One lysine, near the end of a helix on our target, sits in the middle of the site we are looking at, with a hydrophobic patch and several loops around it. The target is a phenazine biosynthesis-like domain-containing protein from Rhabditina, possibly just one domain of it.

Here is its sequence: MTKTYPSFIVDAFTTTSFAGNPAAVCLIPTLLTDLEYQKIAAEFNLSETAFPIPLDPKSNFKSSTKFSLRWFTPKNEVPLCGHATLATSHVLFNEIGNSNEEIQFETKSGILTVKKDGDGNVKMDFPKYELNSVNVSGLVNPLKTVFQEIEGPDFVLEVIKCITPDKNAIDSILLAKKLGVLVINLSPSIKKSDFDAFRLNVNKALEIHDGSLFRGLAISIVPSNPVSQGFIDSKNEPFDYACRYFGPWDGVNEDPATGSAQCAIGPICGKLLAKNKLYGFQAFPNRGAQFRLHLQDDRVILTGSSVTVIRGEIAYN

And here is the 65-residue minibinder we start from: MKKVYPLREKFEDGKVFLTQTIENEDGELYVREVELDEEEAERLVKLVKEERYDEARELIEEKLR

That lysine is the target's K271, and the binder meets it with V48, E51 and Y53, while the binder's first strand runs past the target's L272. Every structure and binding outcome here is a computational estimate, and none has been measured. Each round makes one swap in the running best, and we keep it only if it comes out ahead.

We begin with R8A, which comes out behind the starting design in the prediction. The arginine, on the binder's first strand, rests against the target's P188. Alanine probably cannot reach that far, and the variant has no reliable placement on the target. We keep R8.

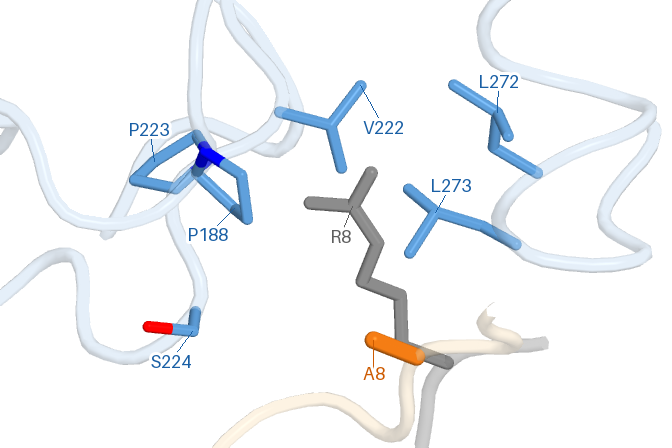
R8A near the target's P188, V222 and S224, with the old side chain in gray, the new one in orange and target residues in blue. Here and below, any dashes link polar atoms that lie close in one sampled model; some don't hold up in repeat predictions, and the text doesn't count them.

Next is P6W, and the prediction puts it about level with the running best. This loop proline lies against the target's P226, whereas tryptophan reaches P188, S224 and L273. The bigger side chain seems to trade one foothold for another without profit, so P6 stays.

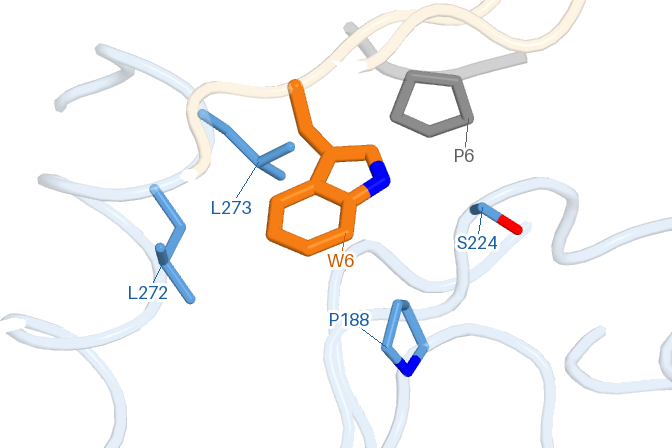
P6W with the target's P188, S224 and L273, the old binder laid onto the new pose.

What about R57V? It comes out far behind in the prediction. From the binder's second helix, R57 hydrogen bonds to the backbone of the target's L273 and leans on A274. With valine, no dependable complex emerges. Valine is short and branches close to the backbone, so it may both lack reach and sit poorly in a helix.

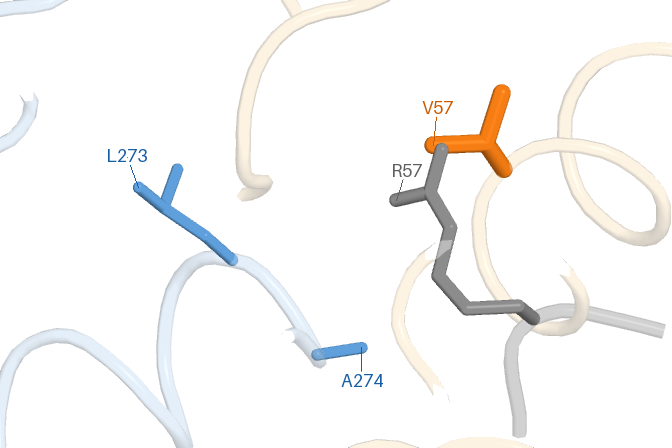
R57V beside the target's L273 and A274, the variant laid onto the earlier design's pose.

Round four, Y5E, comes out ahead in the prediction. Tyrosine in this binder loop touches the target's V227, and glutamate lies against N225 instead. Elsewhere, the binder's R8 picks up the target's S224, and its F11 picks up L272. A flexible polar side chain may suit the asparagine and let the neighboring strand settle closer. Y5E joins the running best.

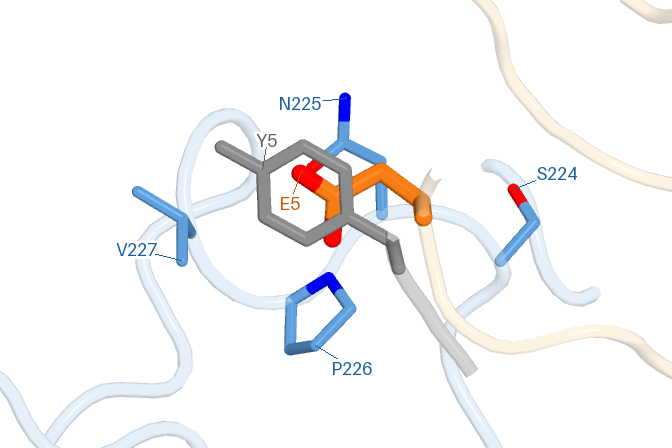
Y5E alongside the target's S224, N225, P226 and V227.

With E51H, the design falls far behind in the prediction. E51, in the loop between the binder's helices, forms salt bridges with the target's K128 and K271. Histidine is mostly neutral, so losing that charge pairing is the likely reason this variant cannot be placed with any certainty.

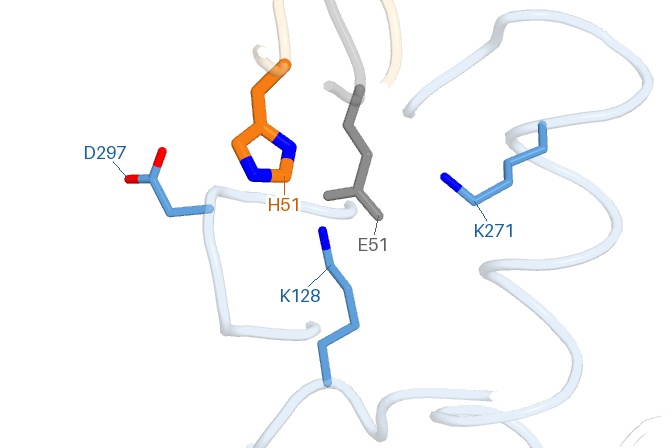
E51H among the target's K128, K271 and D297, the variant laid onto the earlier design's pose.

Now take F11I, which comes out far behind in the prediction. From the first strand, the phenylalanine spreads over a largely hydrophobic patch on the target, made of P142, L143, T145, V146 and L272. Isoleucine is hydrophobic too, yet leaves the binding geometry unresolved. That suggests the patch needs the breadth and reach of the ring.

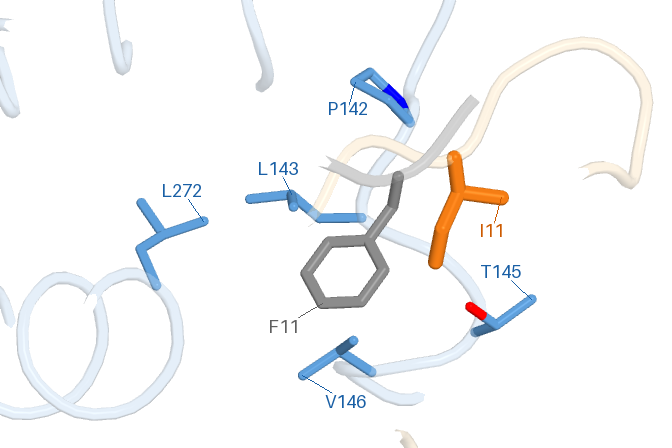
F11I at the target's P142, L143, T145, V146 and L272.

K49Y is next, and the prediction places it behind the running best. The lysine, on the binder's first helix, touches the target's V146. Tyrosine keeps that, adds F147, and hydrogen bonds through its backbone to K271. Farther off, the binder's P6 gains the target's S224, while E5 loses N225. These contacts don't clearly explain the setback, and we keep the lysine.

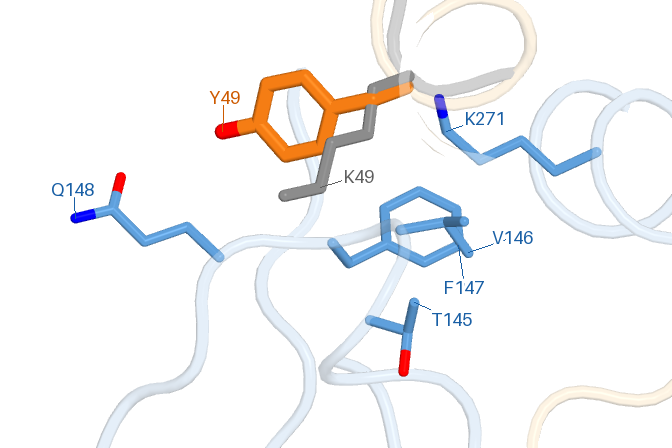
K49Y with the target's V146, F147 and K271.

In round eight, Y53H comes out far behind in the prediction. This tyrosine on the second helix nestles against the target's G270, K271, A274, K275 and N276, and hydrogen bonds to the backbone of K271. Histidine yields no trustworthy arrangement. Its smaller ring presumably cannot fill the space and reach that backbone at once.

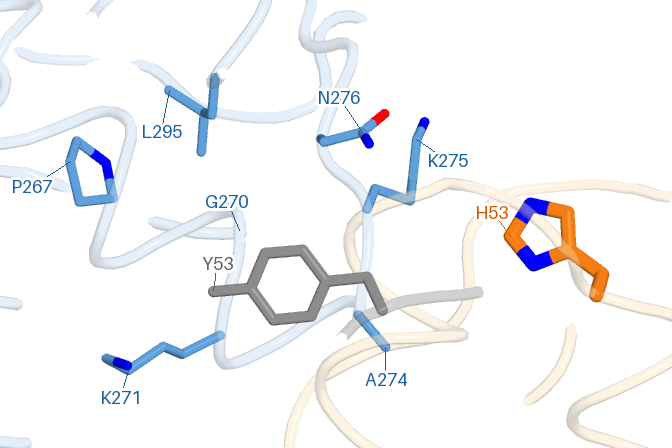
Y53H near the target's G270, K271, A274 and N276, the variant laid onto the earlier design's pose.

Then we have L29T, and it comes out ahead in the prediction. The leucine, on the third strand, only grazes the target's N225 and S228, and threonine just brushes N225. Elsewhere, the backbone of the binder's K49 gains a hydrogen bond to the target's K271. Threonine is comfortable in strands and at polar edges, so the benefit may be indirect. We carry Y5E+L29T forward.

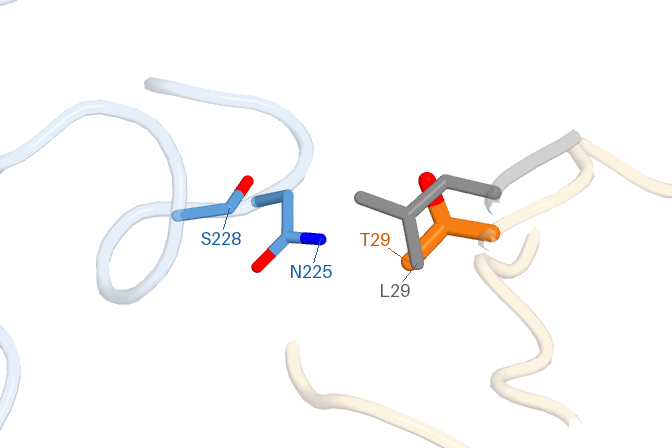
L29T next to the target's N225 and S228.

Round ten, E51S, lands far behind in the prediction. We again remove the glutamate that pairs with the target's K128 and K271, and again get no convincing complex. Serine can hydrogen bond, but it is short and uncharged. Taken with histidine, it suggests that polarity alone is no substitute for a negative charge here.

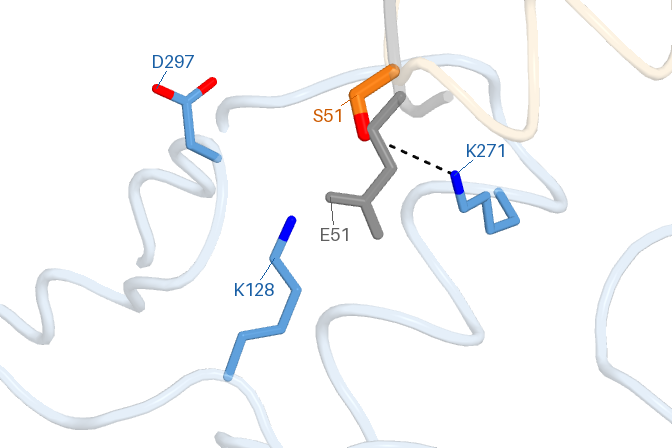
E51S with the target's K128, K271 and D297.

How does Y53E fare? It comes out far behind in the prediction. You might expect an acid to suit the target's nearby K271 and K275, but the binder's position becomes uncertain. Glutamate has neither the ring that tyrosine lays along this stretch nor a hydroxyl to offer the K271 backbone. Both swaps here point to a need for tyrosine's particular shape and chemistry.

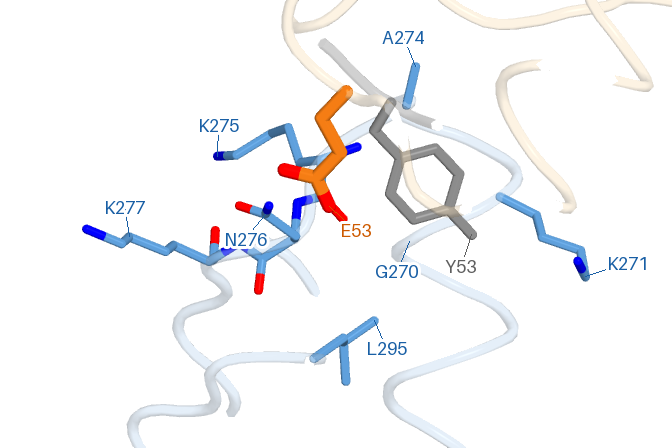
Y53E near the target's K271, A274, K275 and K277, the variant laid onto the earlier design's pose.

We turn to K49E, which the prediction puts far behind. Glutamate still touches the target's V146, but the backbone hydrogen bond to K271 goes. The binder's R8 also lets go of the target's S224, and its R57 of A274. Reversing the charge close to the binder's own E51 may shift how the helices sit. Since tyrosine also trails, a positive charge may be useful here, even without a salt bridge to the target.

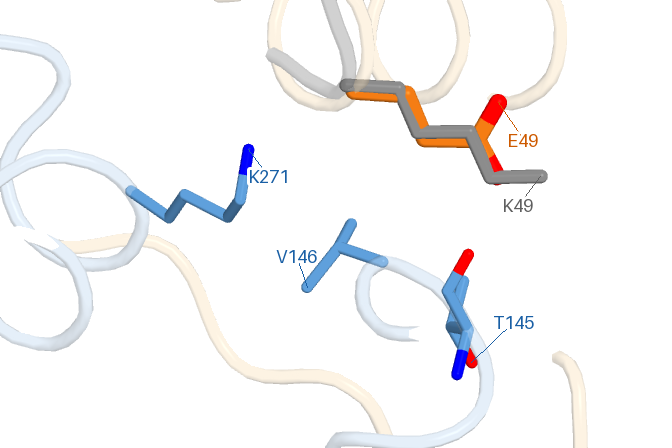
K49E beside the target's T145, V146 and K271.

With V48A, we come out far behind in the prediction. The valine, on the first helix, fits against the target's V146 and K271, and its backbone hydrogen bonds to that lysine. Alanine has the same backbone atoms, yet no firm binding mode appears. The valine's bulk probably holds this junction in position.

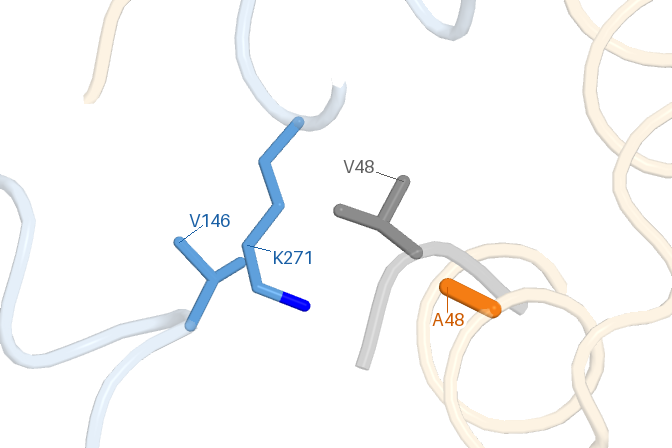
V48A at the target's V146 and K271, the variant laid onto the earlier design's pose.

Round fourteen is R57F, which comes out behind in the prediction. Phenylalanine cannot make arginine's hydrogen bond to the backbone of the target's L273, and it hardly reaches A274. The binder's K49 also loses its backbone bond to the target's K271. The cost is smaller than with valine, perhaps because a larger side chain is better tolerated, but we keep R57.

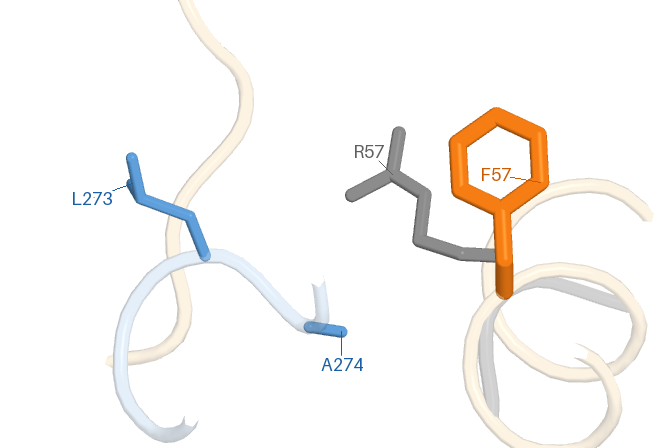
R57F by the target's L273 and A274.

Now E9I, and the prediction has it ahead of the running best. This first-strand position makes a backbone-to-backbone hydrogen bond with the target's L272. Isoleucine preserves it and adds side-chain packing against that same leucine. A hydrophobic residue that favors strands is plausibly a better neighbor for leucine than a charged one. The running best becomes Y5E+E9I+L29T.

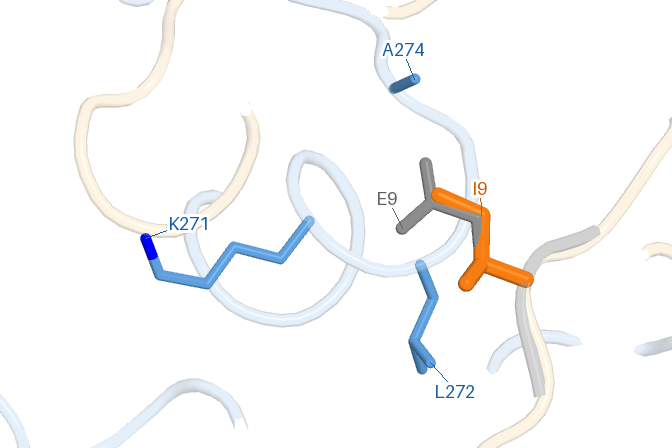
E9I with the target's K271, L272 and A274.

Next, A56R comes out far behind in the prediction. Alanine on the second helix scarcely meets the target's A274, while arginine presses against it and hydrogen bonds to the backbones of G270 and K271. But look at the rest of the binder. P6 and R8 gain the target's L273, T21 moves its hydrogen bond from N225 to the S224 backbone, E5 loses N225, and K49 loses its bond to K271. The long side chain appears to buy local contacts by displacing the wider interface.

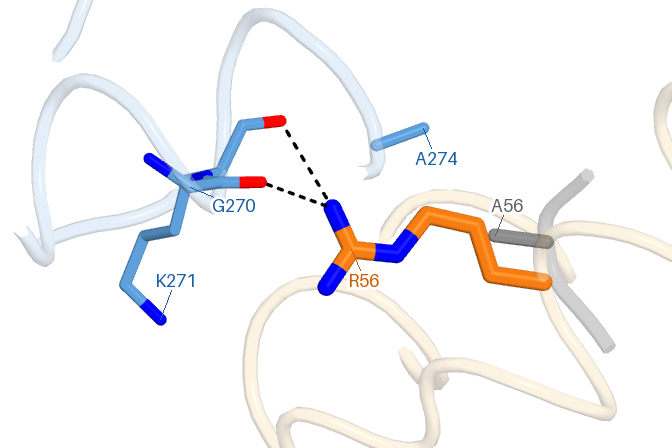
A56R near the target's G270, K271 and A274.

And R57W? It comes out about even in the prediction. In the current running best, R57 only skims the target's A274. Tryptophan lies against that alanine and hydrogen bonds to its backbone, but the binder's I9 loses its packing on the target's L272. The gain and loss may cancel, and arginine stays.

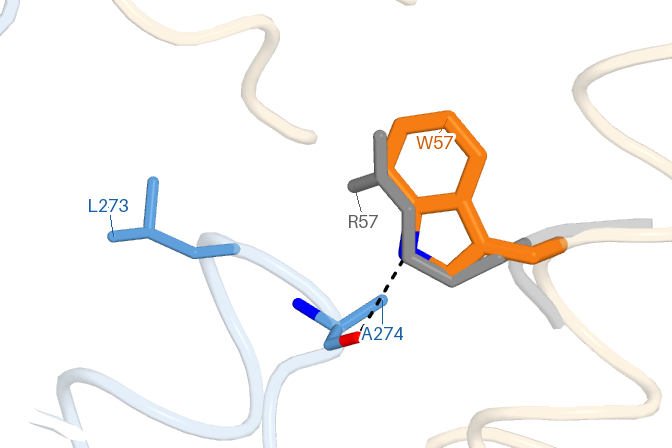
R57W alongside the target's L273 and A274.

So the best design overall is Y5E+E9I+L29T, which comes out far ahead of the start in the prediction, with a confidently modelled interface.

Its sequence is: MKKVEPLRIKFEDGKVFLTQTIENEDGETYVREVELDEEEAERLVKLVKEERYDEARELIEEKLR

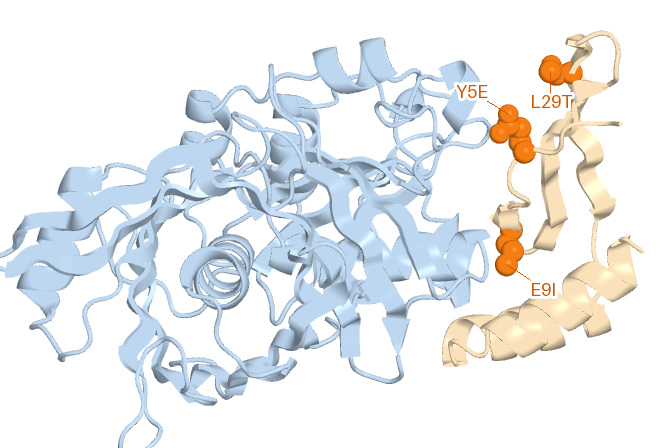
The whole final complex, with the target in pale blue, the binder in pale orange and the side chains of Y5E+E9I+L29T as orange spheres.

What does this target want from a binder? The predictions favor a broad aromatic ring at binder position 11, over the target's patch around L143, V146 and L272. Around the target's K271, they favor valine's compact bulk at 48, a negative charge at 51 that also reaches K128, and a tyrosine at 53 that both packs and bonds to the backbone. These positions appear to carry the interface.

In support, the predictions favor a long arginine at binder position 8, a hydrophobic strand residue at 9 against the target's L272, and lysine at 49. Near the target's N225, they prefer polar side chains, glutamate at 5 and threonine at 29. At 57, a large side chain able to donate a hydrogen bond, arginine or tryptophan, does best.

They argue against shrinking 8, 11, 48, 53 or 57, neutralizing 51, making 49 acidic, or crowding a long side chain into 56. And they caution against adding contacts for their own sake, because the bulkier side chains at 6, 49 and 56 all touch more of the target without improving predicted binding.